Shaping a minibinder against a C2 domain-containing protein

The target is a C2 domain-containing protein from Pinidae, possibly just one domain of it: MDSQYIGLLKVAVIRGTNLVATDLLNTTSDPYVMVSLGKQTVKTRTVKRSLNPEWDDELTVGVPSPTVQLKVEVMDKDRFSKDEFLGGTKVDLEPFVTIAMKYHKETTNNNMRDHKKVKEIGRVLASQHSELVKDSPILCKGGKVQQNLHLKLNDAKSGEIEIELTWVHIN

The starting minibinder has 78 residues: QDIKVEKKDEDTLKAKVTFEDDKKGRTLSLEQEVTSEESVKQFKELFALILKESGFSPEEIEEVLALLQERFDQAMQQ

A model of the two together, with the target as the first chain:
């Protein structure tokens, strides 16, 4: 049975750094991350009282086409009022998804067997993508296509987030 | 775990599913507005794929999807 999704995207939300403080003393926040793709929204757990949180949380979304944007928003959890926006960014998934789908097709046809090597199979350049802190290679590692992204948070005075994408092919 | 379906208006339901799987180190969460029987089916298929990738057995997946369908049915009768 064919799905409307061409694959799943695992989004490891690794850490944030130098996030904006939102408490009355401007010293800390209780951050969590919302990841959205189309109408899908998933979120990490909240890390209490940290401007440099280490979520180490893995989220999963369905990918309907290669031409989609991943929205990443950092929020401050508040028990007594609406959660506050701490910054966000959008990630163009087309390079990653396109390369991941091509790699899967090629490995299925060629019966590749060496899963011990890490191989760079693509790269997204920070010079061409203002949200990137640095160039972001797309790697084949253990038979998985992955990409680590170090991203600036927009609409915020400060902050960066590190995530890692993993492609899961649907058959 | 938390499965909620709320009627937003005559033609729209909002589904929110949160499933804590601390043993596998992840929180499974999905929130989406659905407007038809077809979009309910598509939401269920997506969540089934997510559960399968997270290591749930076919039997566990069927149980979760049945509960989710019960919540959709309840919300549609409001």

The site consists of several target strands and nearby loops. The binder's strand 3 runs alongside target K39, Q40 and T41, while its helix 1 lies against target Q4, Y5, L8, K10, Q40, T60 and V168. All structures here are predicted, and every verdict on binding is computed from them rather than measured. Each round makes one or more swaps in the parent sequence, the best binder so far.

What does R26->L/L46->K/L49->F do, with one swap in strand 3 and two in helix 1? It is predicted to diminish binding. In the parent sequence, R26 forms a salt bridge with target E58, L46 rests on target Y5 and Q40, and L49 grazes target S3, L8 and I170. The variant cannot be placed reliably, so its contacts are unknown. Burying a charge at position 46 is one plausible cost.

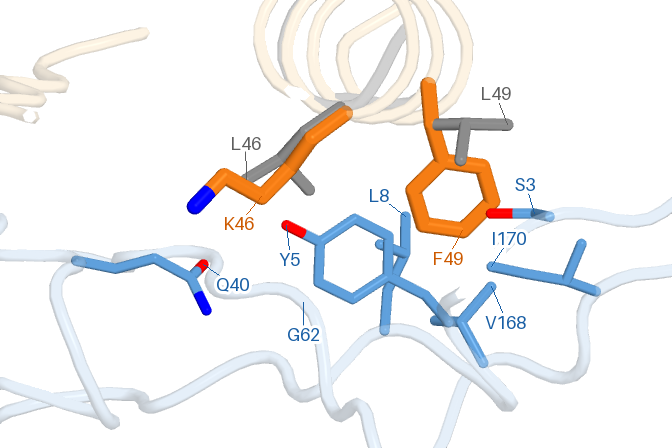
L46->K/L49->F is overlaid on the earlier pose near target Y5, L8, Q40 and I170, with old side chains gray, new ones orange and target residues blue. The close-ups each come from a single predicted structure, whose polar contacts are dashed; the discussion ignores those that don't recur across predictions.

How about E31->H alone, in strand 3? The modelled interaction holds steady, and the parent sequence stays. Both residues make a backbone hydrogen bond with target T41, a link that needs no particular side chain. Histidine also leans on T41, to no evident benefit.

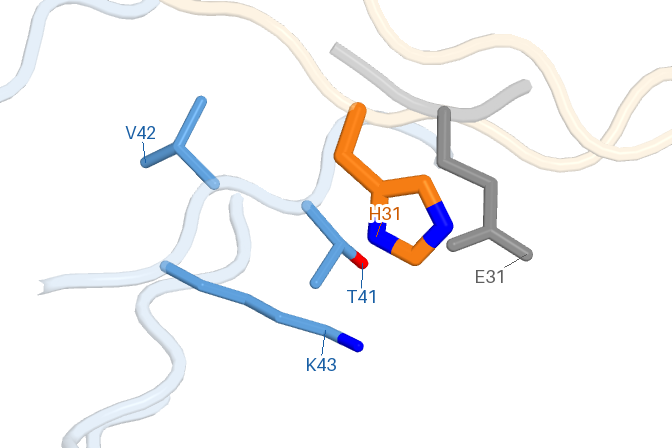
E31->H is shown beside target T41, V42 and K43.

Does R26->T/S29->H/S57->P, in strand 3 and a loop, make a difference? It scores level with the parent sequence and is set aside. Binder R26 pairs with target E58 but sits near the like charge of target K10, whereas threonine hydrogen-bonds to target D57. Binder H29 meets target K43 more fully than serine does, and the loop position stays out of contact. Gains and losses may cancel.

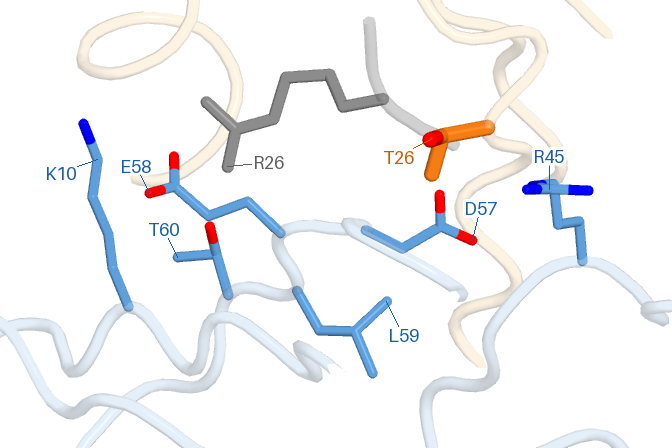
R26->T appears with target K10, D57 and E58.

What if E31->R reverses a charge on strand 3? Predicted binding hardly moves, and the swap is not kept. The backbone hydrogen bond to target T41 gives way to a faint contact, and binder E53 leaves target L8. The contacts do not explain why these losses are tolerated.

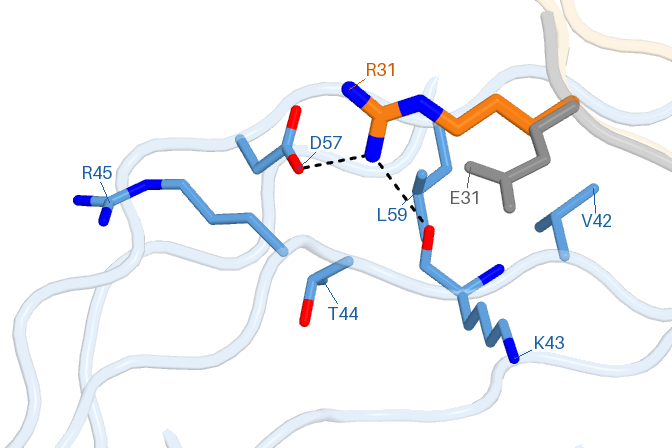
E31->R is drawn near target K43, R45 and D57, with the old binder overlaid on the new pose.

How does Q32->D/L46->H/I50->Y fare, across strand 3 and helix 1? The modelled interaction gets weaker. The original residues touch target K39, Y5, Q40 and T60, but no dependable arrangement emerges for their replacements. Polar rings may fit poorly where aliphatic side chains sat, though no single swap can be blamed.

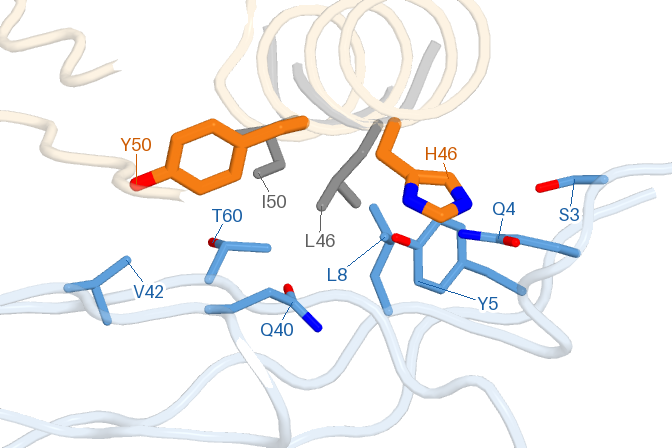
L46->H/I50->Y is laid onto the earlier pose among target Y5, L8, Q40 and T60.

What comes of three methionines, L30->M/Q32->M/E53->M? They are expected to hurt binding. In the parent sequence, L30 and Q32 on strand 3 meet target Q40 and K39, while E53 on helix 1 touches target L8 and V168 and pairs with target K10. The variant's placement is uncertain, but methionine cannot make that salt bridge, which may contribute.

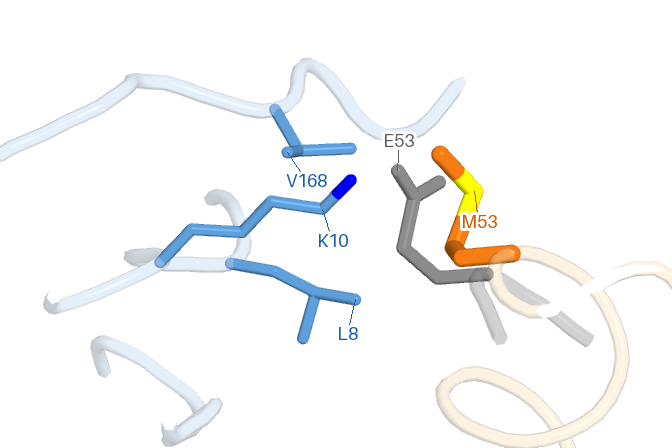
E53->M is shown with target L8, K10 and V168.

Where does G25->Y/R26->H/Q42->V lead, in strand 3 and helix 1? The predicted result is a tie, so the starting design remains the parent sequence. Neither new ring holds a target contact, and position 26 sheds both its salt bridge and its repulsion. Binder V42 still touches target Q4 without glutamine's hydrogen bond, while binder L49 settles onto target I170.

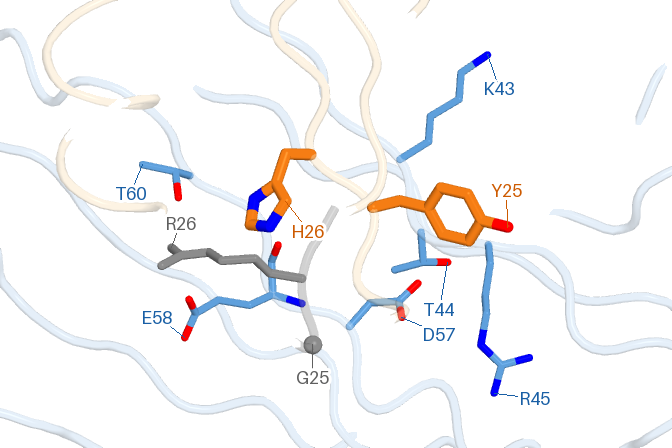
G25->Y/R26->H appears near target R45, D57 and E58, with the old binder overlaid on the new pose.

What happens with L30->M/T35->D/S39->E, spanning strand 3, a loop and helix 1? This set is predicted to boost binding and becomes the parent sequence. Binder positions 35 and 39, previously without steady contacts, now both form salt bridges with target K39. Binder position 30 shifts from target Q40 to V42. Flanking a lysine with acids is a likely source of the gain, although the methionine may share in it.

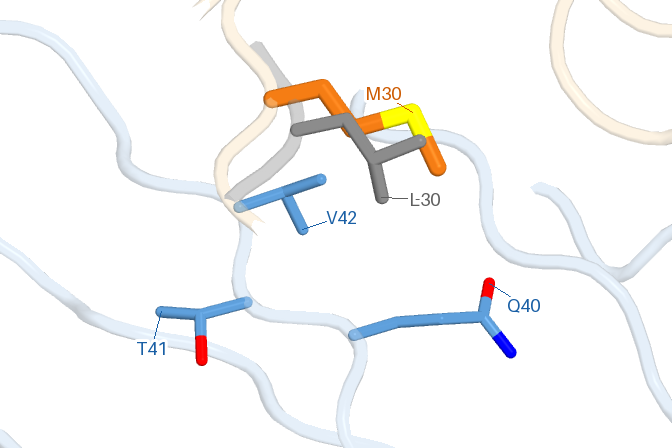
L30->M is drawn against target Q40, T41 and V42.

How does helix 1 take E39->D/E45->P/E53->Q? It scores about the same, and the swaps are dropped. The shorter acid still reaches target K39, proline gives up only a glancing contact with target Q4, and glutamine replaces the salt bridge to target K10 with a hydrogen bond. Binder E33 also gains a backbone link to target K39. A neutral polar partner for K10 seems acceptable in this company.

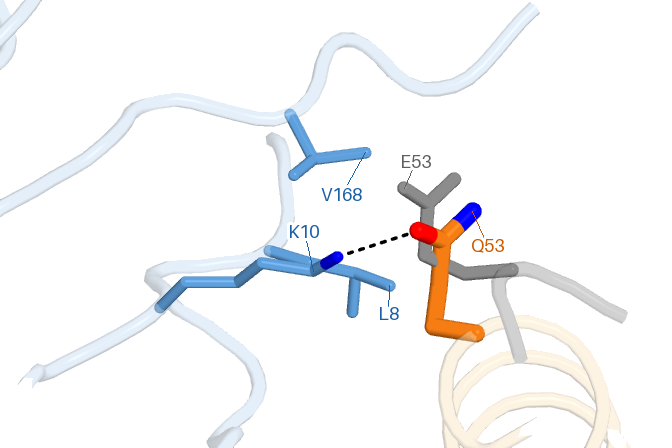
E53->Q sits beside target L8, K10 and V168.

What is the effect of E31->R/L46->A/I50->A, in strand 3 and helix 1? The modelled interaction gets far weaker, with no trustworthy placement. In the parent sequence, E31 now pairs with target K43, L46 covers target Y5 and Q40, and I50 covers target L8 and T60. Alanines probably leave too little nonpolar bulk here. Arginine was tolerated earlier, but this time it removes a salt bridge and may add to the cost.

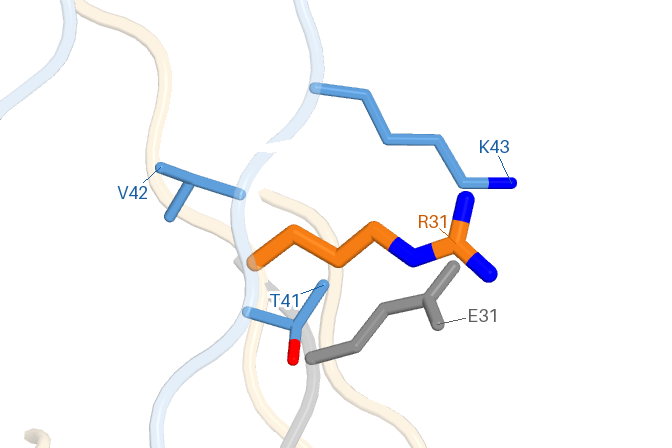
E31->R is shown next to target T41, V42 and K43.

And M30->P/E31->L/L49->M, on the same strand and helix? No real change in binding is predicted, so the parent sequence stands. Proline keeps the contact with target V42 and adds Q40. Leucine retains the backbone bond to target T41 but loses the salt bridge to K43. Methionine adds target Y5 to its position's contacts with L8 and I170, so extra packing may offset the lost charge pair.

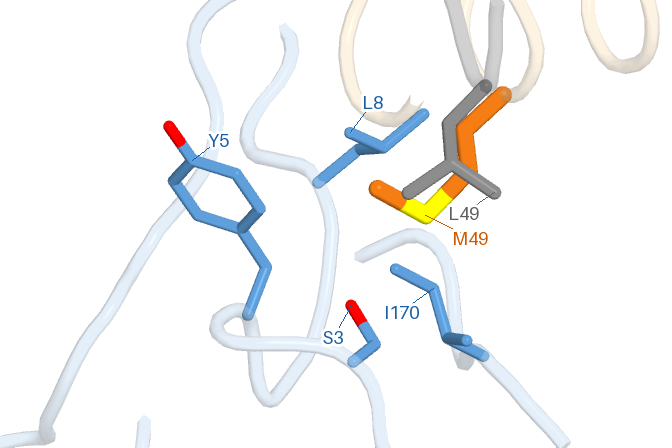
L49->M appears among target S3, Y5, L8 and I170.

What does L46->V do by itself in helix 1? It scores above the parent sequence and is carried forward. Valine, one carbon smaller, stays on target Y5 but no longer presses on target Q40. A compact nonpolar group may let the helix seat more comfortably. That reading fits the poorer predictions with lysine, histidine and alanine here, though each came with other swaps.

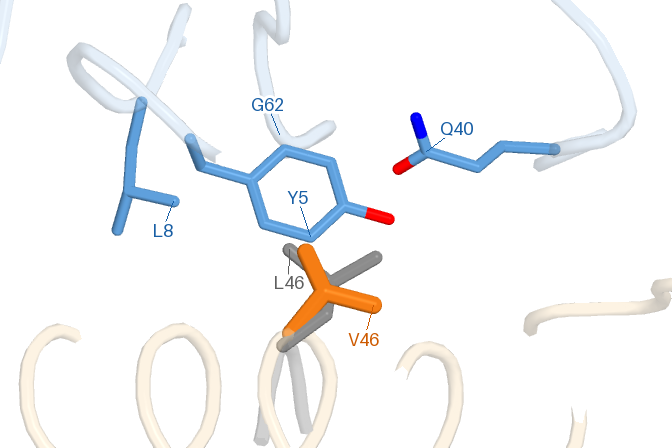
L46->V is drawn with target Y5, L8, Q40 and G62.

What follows from S29->R/Q32->L/S54->Q, in strand 3 and helix 1? The modelled interaction gets much stronger, giving a new parent sequence. Where serine only brushed the target, binder R29 makes a backbone hydrogen bond with target K43, lies along K43, T44 and R45, and forms a salt bridge with D57. Binder L32 adds target Q40 to its position's K39 contact, and Q54 reaches a new hydrogen bond with target T60.

Elsewhere, binder E33 bonds to the backbone of target K39, binder Q42 bonds to target S3, and binder F43 meets target Q40, although binder E53 loses some packing. Longer pairing between the strands plausibly helps, but the three swaps cannot be credited separately.

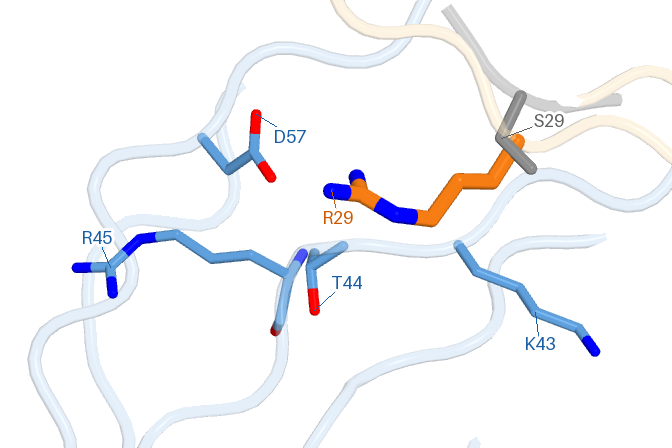
S29->R is shown with target K43, T44, R45 and D57.

How does the binder respond to F43->N/V64->A/L67->I, in helices 1 and 2? This is expected to hurt binding badly. Asparagine lacks phenylalanine's contact with target Q40, and binder L32 slips off target K39. The helix 2 positions have no steady target contact before or after. Removing nonpolar bulk may disturb the binder's own core, which interface contacts alone cannot establish.

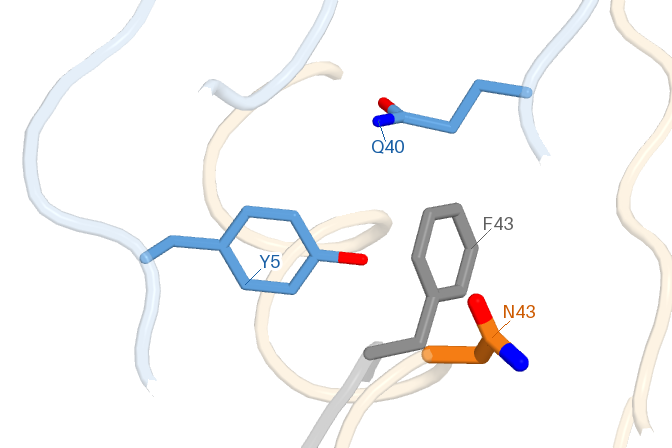
F43->N appears beside target Y5 and Q40.

What about E45->V/V46->L/E53->V, all in helix 1? It scores far below the parent sequence. Binder V45 only skims target S3, L46 again reaches target Q40, and V53 touches target L8 and V168 but cannot pair with K10. The binder also loses its backbone bond to target K39, its hydrogen bond to target S3 and its F43 contact. Both the bulkier leucine and the missing acid could matter.

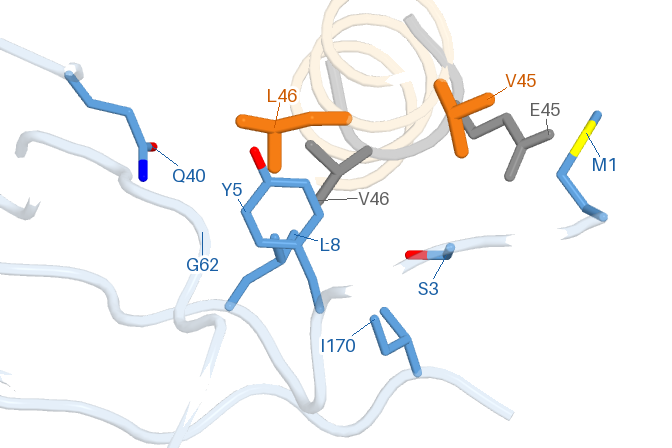
E45->V/V46->L is drawn near target S3, Y5, L8 and Q40.

What does V46->L do on its own? It is predicted to diminish binding sharply, so valine stays. Leucine regains target Q40 and binder I50 gains target L8, but the backbone bond to target K39 and the hydrogen bond to target S3 vanish, as does binder R29's packing against target K43. One extra carbon appears to shift the fit well beyond its own neighborhood.

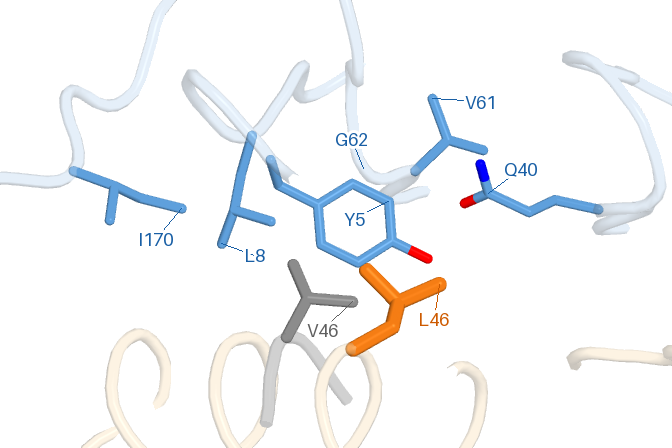
V46->L is shown among target Y5, L8, Q40 and V61.

How do the larger side chains of M30->Y/Q42->Y/Q54->R fare on strand 3 and helix 1? Computed binding stays about even, and they are not adopted. Binder Y30 keeps target V42 and hydrogen-bonds to Q40, binder Y42 moves from target S3 to Q4, and binder R54 bonds to the backbone of target E58 instead of to T60. The binder's R29 salt bridge and F43 contact disappear, suggesting that neither is indispensable when other contacts form.

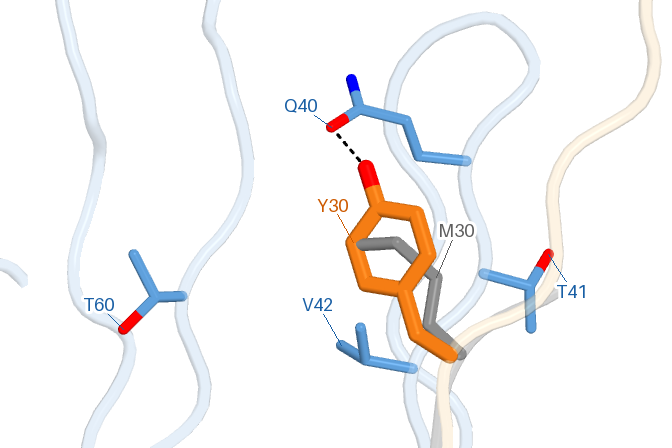
M30->Y appears with target Q40, T41, V42 and T60.

What results from R29->E/E39->Q/Q42->H, again on strand 3 and helix 1? The modelled interaction becomes much weaker. Binder E29 keeps the backbone bond and gains a salt bridge with target K43, but abandons T44, R45 and D57. Binder Q39 loses the charge pair with target K39, and binder F43 leaves target Q40, while histidine preserves the bond to target S3. The new salt bridge apparently cannot repay these losses.

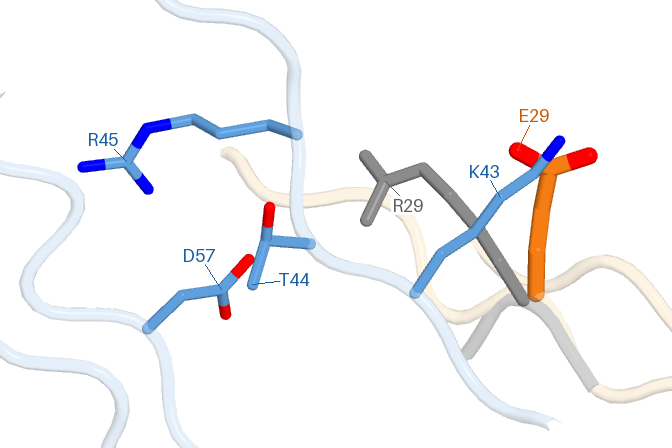
R29->E is drawn beside target K43, T44, R45 and D57.

The best design carries S29->R/L30->M/Q32->L/T35->D/S39->E/L46->V/S54->Q, has a confidently predicted interface and scores far above the start: QDIKVEKKDEDTLKAKVTFEDDKKGRTLRMELEVDSEEEVKQFKEVFALILKEQGFSPEEIEEVLALLQERFDQAMQQ

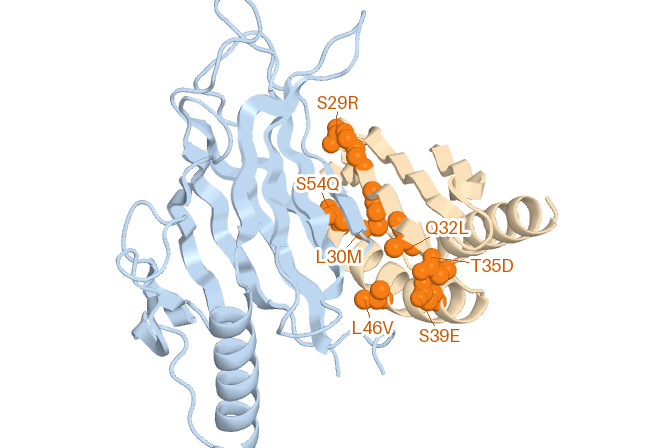
The whole complex shows the target in pale blue and the binder in pale orange, with side chains that differ from the start as orange spheres.

The predictions favor a binder strand whose positions 29, 31 and 33 pair with the backbone of target K43, T41 and K39. The preferred combination has a long, positive arginine at 29, nonpolar side chains at 30 and 32, and acids at 35 and 39 around target K39. On helix 1, it has valine at 46 against target Y5, the best-isolated preference, with nonpolar bulk at 43, 49 and 50. Polar groups at binder 53 and 54 serve target K10 and T60, while binder positions 30, 31 and 42 accept some variety.

The predictions argue most directly against leucine in place of valine at 46. Less certainly, because the swaps came in groups, they disfavor charged, polar or tiny residues at 46, alanine or tyrosine at 50, and a nonpolar residue at 53. The same caution applies to shrinking 43 and 64 together, and to placing an acid at 29 while neutralizing 39.